The starting design is a 120-residue nanobody that sits against a largely helical patch on the carrier domain of N-(5-amino-5-carboxypentanoyl)-L-cysteinyl-D-valine synthase from Penicillium chrysogenum.

Target: PPRSEIERSLCDIWAELLEMHPEEIGIYSDFFSLGGDSLKSTKLSFMIHESFNRAVSVSALFCHRTVEAQTHLILNDA

Starting design: QVQLVESGGGLVQAGGSLRLSCAASGSISRIWLMGWYRQAPGKQRELVAAIDEGDFLLYGDFVKGRFTISRGNAKNTVYLQMNSLSVEDTAVYYCAAAVLTEDGEHTDYWGQGTQVTVSS

This is the structural model for those sequences.
């Protein structure tokens, strides 16, 4: 379960992209194992920028594949 | 129905330039993202460049400032200016668009691909 506003927001974003309920997405779930692909990761990068005003590259999302990891990326590089 | 039509690919010598164009047509209510992807033999399709409704840009790390995506005067057209090409850029380049249909559904569209071949 999400532990912060950023984690909750990311779960909502992932849910929309993956066509899942936010409650089905744990903070350690792997985006690509849940059905992510290169286009969905591009969409994710844009949605992160829109929601958090943070520029995250697609390659960074490939290296930081969980909600927990992406939250860390957003917080530390802001 | 939405169609993406790509043009501008071809053969070019290393160090050269190409400009790719992609035009979307059909029953389009809203395109919130357009972009370019490429796929070389034996590799996964990877992002080259993308632009959203707000004109925010994303580039693949390998681009390193060599390519520029831009939007045409009509919102349904994007261009990819590719400079300083090397043999590693040889791939099929695909246009993609993320569309919100009139039914409220999110649908992704892909072009047929255009071959870019860089010779040494």
């Amino acid at each position: 379960p999400p532990r912060s506003e950023i984690e909750r927001s990311l779960c909502d974003i992932w849910a929309e992209l993956l066509e899942m309920h936010p409650e089905e997405i744990g903070i350690y779930s792997d985006f690509f194992s849940l059905g992510g692909d290169s286009l969905k990761s591009t969409k994710l990068s844009f949605m992160i920028h829109e929601s958090f005003n943070r520029a995250v590259s697609v390659s960074a999302l490939f290296c930081h594949r969980t909600v927990e990891a992406q939250t860390h990326l957003i917080l530390n590089d802001a | 129905q939405v169609q993406l039509v790509e043009s501008g690919g071809g053969l070019v010598q290393a160090g050269g330039s190409l400009r790719l164009s992609c035009a979307a047509s059909g029953s389009i209510s809203r395109i919130w993202l357009m972009g370019w992807y490429r796929q070389a033999p034996g590799k996964q399709r990877e992002l080259v460049a993308a632009i959203d409704e707000g004109d925010f840009l994303l580039y693949g790390d390998f681009v390193k400032g060599r390519f520029t995506i831009s939007r045409g005067n009509a919102k349904n057209t994007v261009y990819l200016q590719m400079n300083s090409l090397s043999v590693e850029d040889t791939a099929v380049y695909y246009c993609a668009a993320a569309v919100l249909t009139e039914d409220g559904e999110h649908t992704d569209y892909w072009g047929q691909g255009t071959q870019v071949t860089v010779s040494s």

All structures and binding changes here are computed by a model that scores predicted interfaces, not measured. Numbering is sequential along each chain.

The binder's framework does much of the touching: Y37, L47 and W110 together cover target S38, L39, T42 and V58, while Y37 and D61 hydrogen-bond to target T42 and S59, respectively. Its CDR1 and CDR2 loops gather around target F46, and CDR3 reaches target K43. Substitutions always refer to the binder.

Q: Binder L33 touches target T42 and F46, and binder L58 also meets that phenylalanine. What does L33S+L58K do?

A: The mutant is predicted to bind far more weakly and cannot be placed reliably. Making both leucines polar probably removes hydrophobic cover, though their effects cannot be separated.

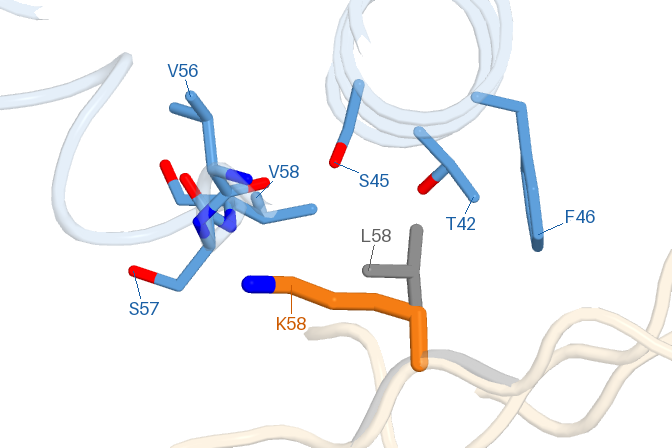
L58K overlaid on the earlier pose near target S45 and F46, with the old side chain gray, the new orange and target residues blue. In every panel, a dashed line is a polar contact in that particular model; some don't hold up in repeat predictions, and the text doesn't count them.

Q: Binder W32 lies against target K43. How does W32Q fare?

A: It scores about the same and is not kept. Glutamine makes no lasting contact, but binder L33 and A98 now meet target K43, perhaps compensating.

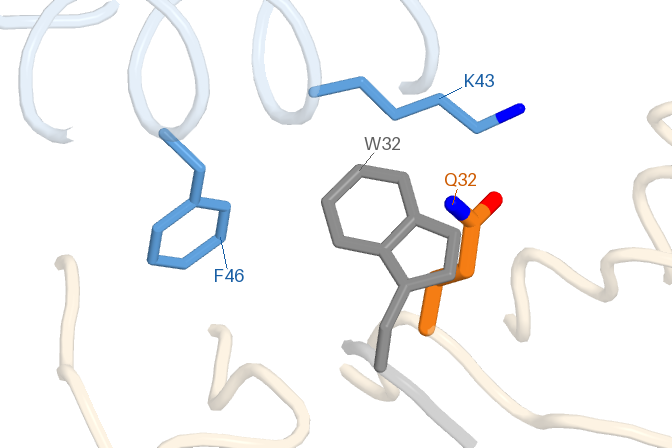
W32Q beside target K43 and F46.

Q: Binder A50 touches target F46. What happens with A50I?

A: This mutant is far inferior by the score, with no dependable binding geometry. A branched side chain may be too large for the space alanine fills.

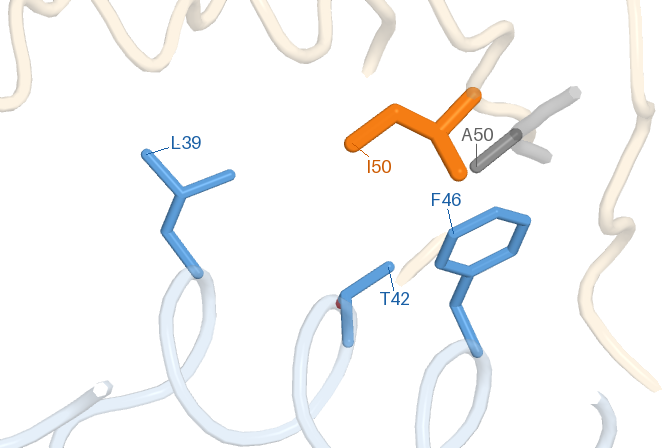
A50I with target L39, T42 and F46.

Q: What if the two binder leucines beside target F46 change through L33V+L58Y?

A: Predicted binding is much weaker. The complex is too uncertain to show why, but both replacements retain nonpolar surface, so shape may matter.

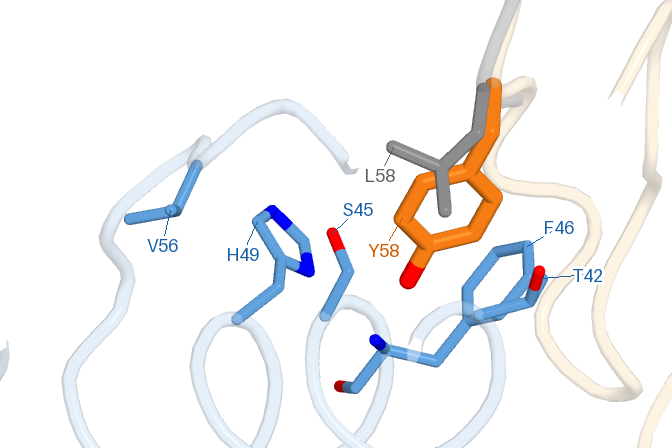
L58Y overlaid on the earlier pose near target F46 and H49.

Q: How does L58D alone fare, putting an acid where leucine meets target F46?

A: The score hardly moves, and leucine stays. Aspartate still touches target F46 and adds a hydrogen bond to the backbone of target V58, so this position apparently need not be hydrophobic.

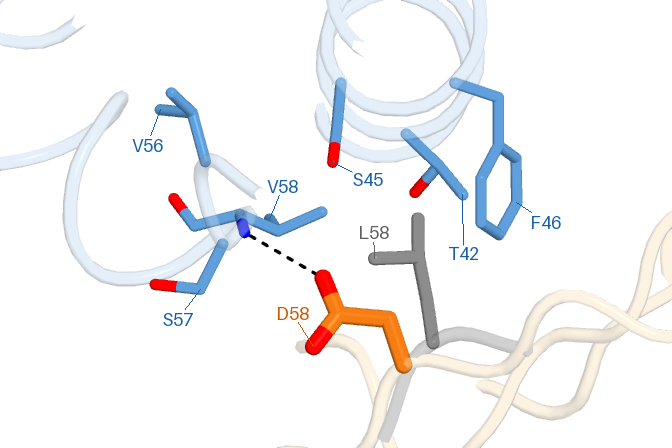
L58D with target F46 and V58.

Q: Binder L33 contacts target T42 and F46, and binder D52 rests on the same ring. What comes of L33V+D52L?

A: Predicted binding is essentially unchanged, and neither substitution is kept. Valine touches target L39 while the new leucine takes over target T42 and F46, possibly offsetting lost contacts.

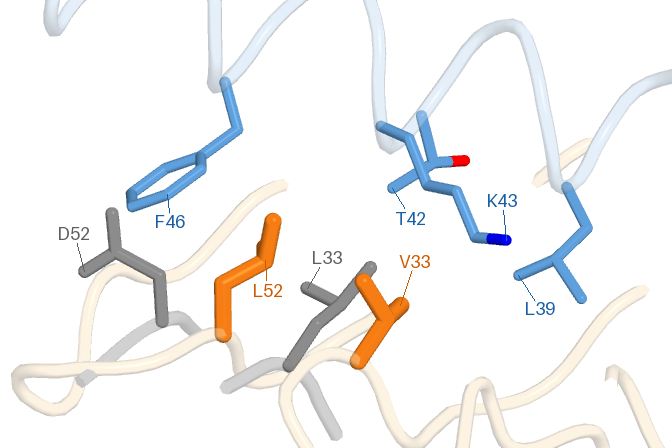
L33V+D52L with target L39, T42 and F46.

Q: Binder A98 only grazes target K43, while binder L33 covers target T42 and F46. What about L33N+A98L?

A: By the score it is far inferior, and its placement is uncertain. Polarity at 33, crowding at 98 or both could be responsible.

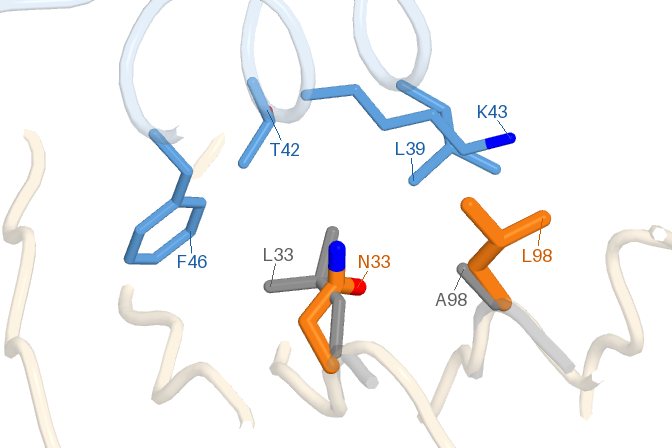
L33N+A98L overlaid on the earlier pose near target T42 and K43.

Q: Binder F56 meets target H49, and binder D108 touches target L39 and forms a salt bridge with target K43. What does F56I+D108L do?

A: The model predicts much weaker binding and settles on no clear arrangement. Leucine cannot form the salt bridge, a plausible cost, although the lost aromatic ring may also count.

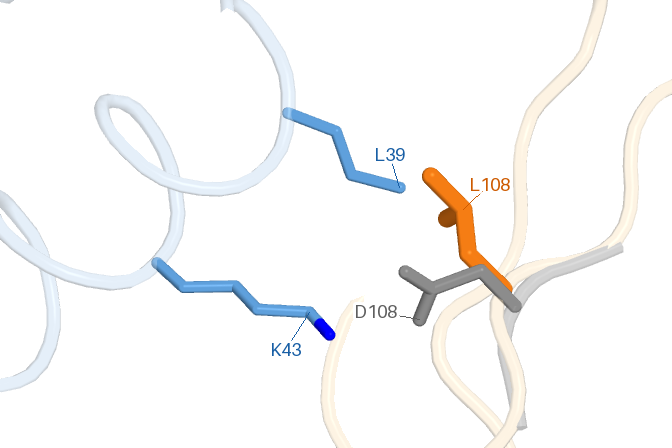
D108L overlaid on the earlier pose near target L39 and K43.

Q: How does L33D+L58S, replacing both binder leucines at target F46, compare?

A: It is far inferior by the score, leaving no trustworthy contacts. Since position 58 tolerates aspartate, suspicion falls on burying a charge at 33, though this pair does not isolate it.

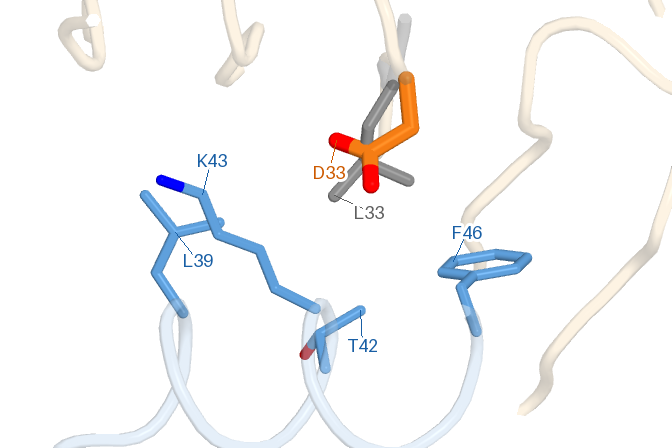
L33D overlaid on the earlier pose near target T42 and F46.

Q: Binder D52 touches target F46, and binder D108 pairs with target K43. What follows from D52P+D108Q?

A: Predicted binding weakens sharply, and the pose becomes unreliable. Proline may distort CDR2, and neutral glutamine gives up the charge pairing.

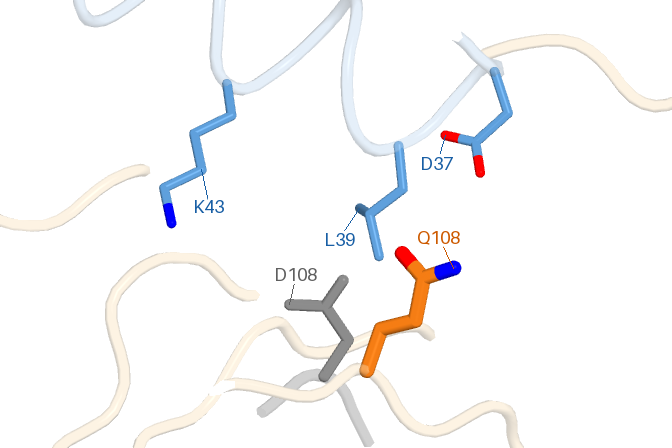
D108Q with target D37, L39 and K43.

Q: What does A98Y do where alanine just brushes target K43?

A: The mutant is about level by the score and is set aside. Tyrosine rests against that lysine, and binder W32 gains contacts with target F46, M47 and E50. Added contacts evidently do not guarantee a better score.

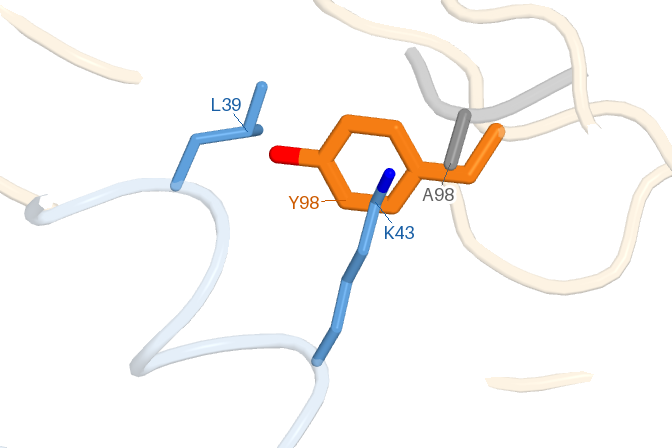
A98Y with target L39 and K43.

Q: L33W+D108Y puts rings in place of the leucine at target T42 and F46 and the aspartate at target L39 and K43. What results?

A: The mutant is predicted to bind far more weakly, with no convincing fit. Excess bulk and the missing salt bridge are both candidate causes.

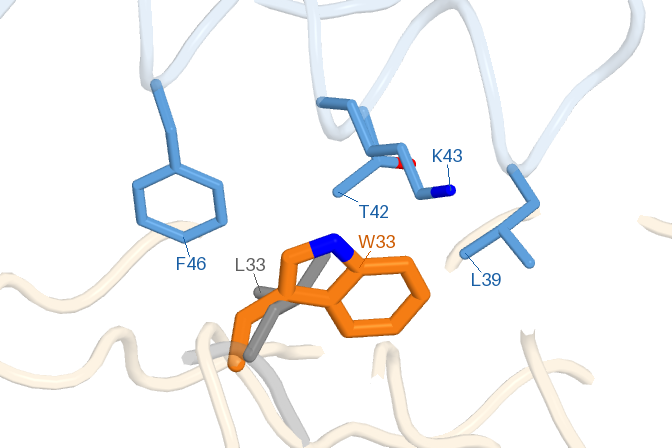
L33W overlaid on the earlier pose near target T42 and F46.

Q: Binder L33 and D52 both border target F46. How does L33E+D52P do?

A: It comes out far inferior by the score. Without a reliable structure, a buried charge and a constrained loop remain guesses.

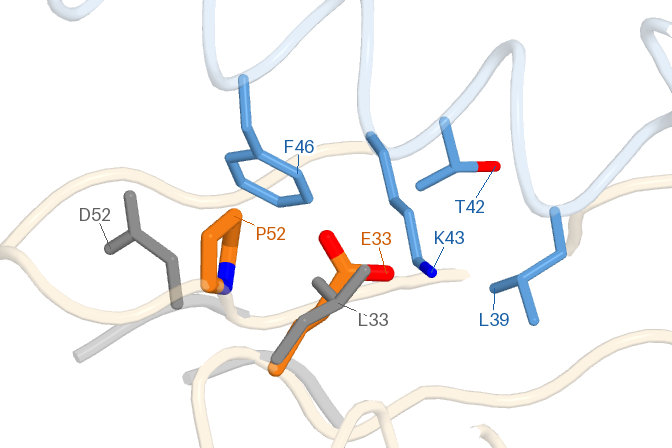
L33E+D52P overlaid on the earlier pose near target T42 and F46.

Q: What does D52I do to the design, replacing the aspartate against target F46?

A: It is predicted to bind more tightly and becomes the best design so far. Isoleucine keeps the contact, while binder L33, A50 and L58 ease away from the ring and L33 picks up target L39. A branched hydrocarbon probably suits the aromatic surface better than a carboxylate.

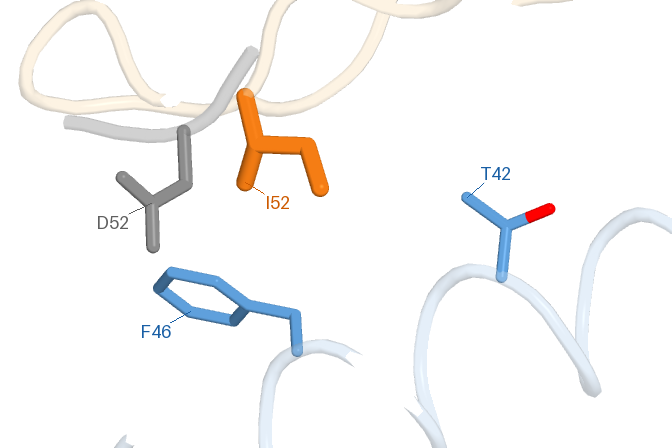
D52I with target T42 and F46.

Q: Binder V99 has no persistent contact with the target. What happens when V99T is added to D52I?

A: The mutant is superior by the score, so both carry forward. Threonine also stays off the target, but binder H106 gains hydrogen bonds to target E16 and K43, and binder W32 reaches target F46. The effect is probably indirect, through the shape of CDR3.

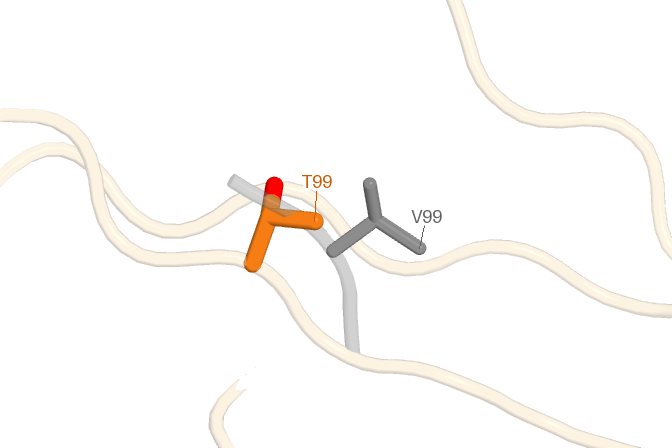
V99T, with no target residue close enough to draw.

Q: Binder L58 now only skims target T42, S45 and F46, while binder H106 hydrogen-bonds to target E16 and K43. What does L58Q+H106P do?

A: Predicted binding is weaker than for the best design so far, and the pair is dropped. Glutamine hydrogen-bonds to target S45, but proline loses the histidine's contacts, which likely outweighs that gain.

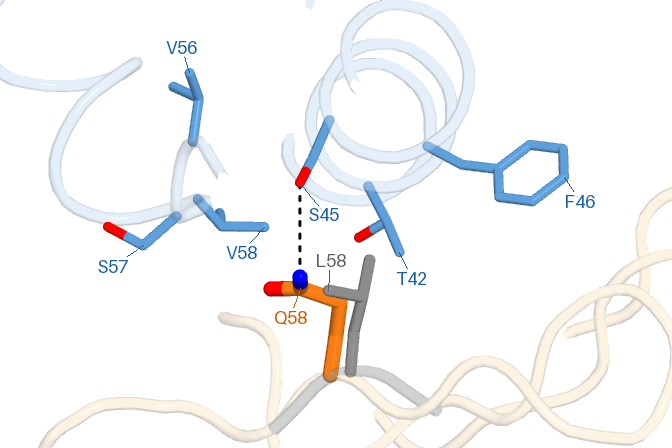
L58Q with target T42, S45 and F46.

Q: Binder E53 lies against target F46, and binder F56 against target F46 and H49. How does E53G+F56H fare?

A: This mutant is predicted to bind more tightly, and both substitutions are kept. Histidine preserves the ring contacts, glycine scarcely reaches target F46, and binder I52 and H106 now press against target K43. Removing an acid near the phenylalanine may help, but neither substitution can be credited alone.

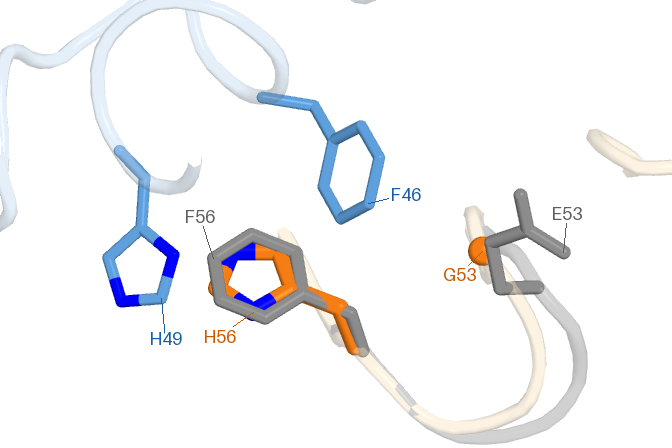
E53G+F56H with target F46 and H49.

Q: Binder L33 now touches target L39 and T42, and binder G104 grazes target E16. What does L33H+G104R bring?

A: It is far inferior by the score, and no dependable complex emerges. Histidine may fit the leucine's niche poorly, or CDR3 may need glycine's flexibility.

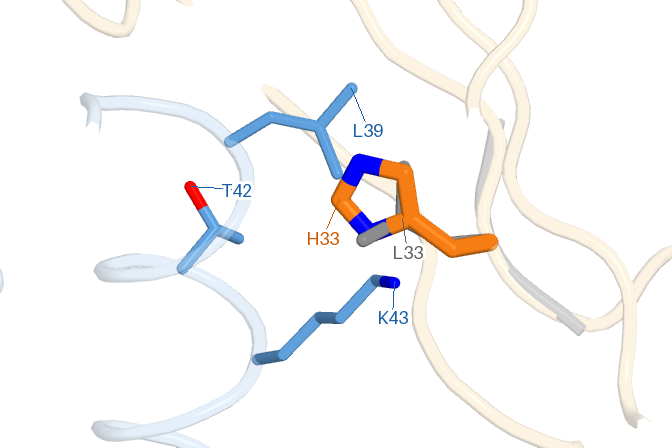
L33H overlaid on the earlier pose near target L39, T42 and K43.

The best design overall is D52I+E53G+F56H+V99T, predicted to bind far more tightly than the start, with a confidently modelled interface.

Final design: QVQLVESGGGLVQAGGSLRLSCAASGSISRIWLMGWYRQAPGKQRELVAAIIGGDHLLYGDFVKGRFTISRGNAKNTVYLQMNSLSVEDTAVYYCAAATLTEDGEHTDYWGQGTQVTVSS

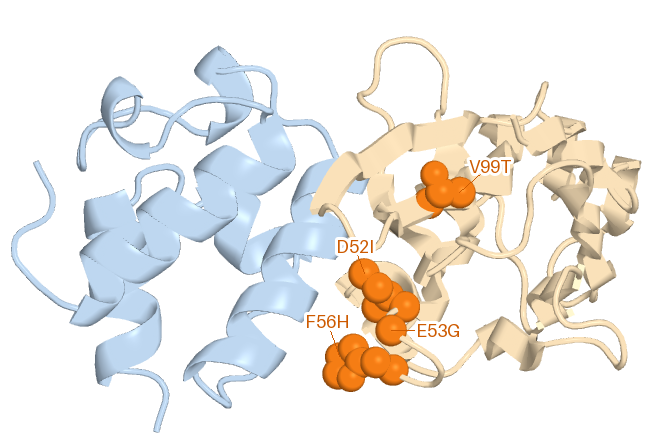
The final complex, with the target pale blue, the binder pale orange and side chains differing from the start as orange spheres.

The predictions favor a nonpolar center over target L39, T42 and F46, supplied by binder L33, Y37, L47, W110 and a branched hydrophobic residue at 52. Alanine is preferred to isoleucine at binder position 50, and a ring at 56 covers target F46 and H49, with histidine there favored alongside glycine at 53.

Around that center they favor polar partners: binder D108 for target K40 and K43, binder H106 for target E16 and K43, and binder D61 for target S59. Threonine at binder position 99 seems to help indirectly, while positions 32, 58 and 98 each tolerate a very different side chain.

They argue against bulk at binder position 50 and, less directly, against polar or large residues at 33, proline at 52 or 106, and losing the acid at 108, cautions that rest on paired substitutions.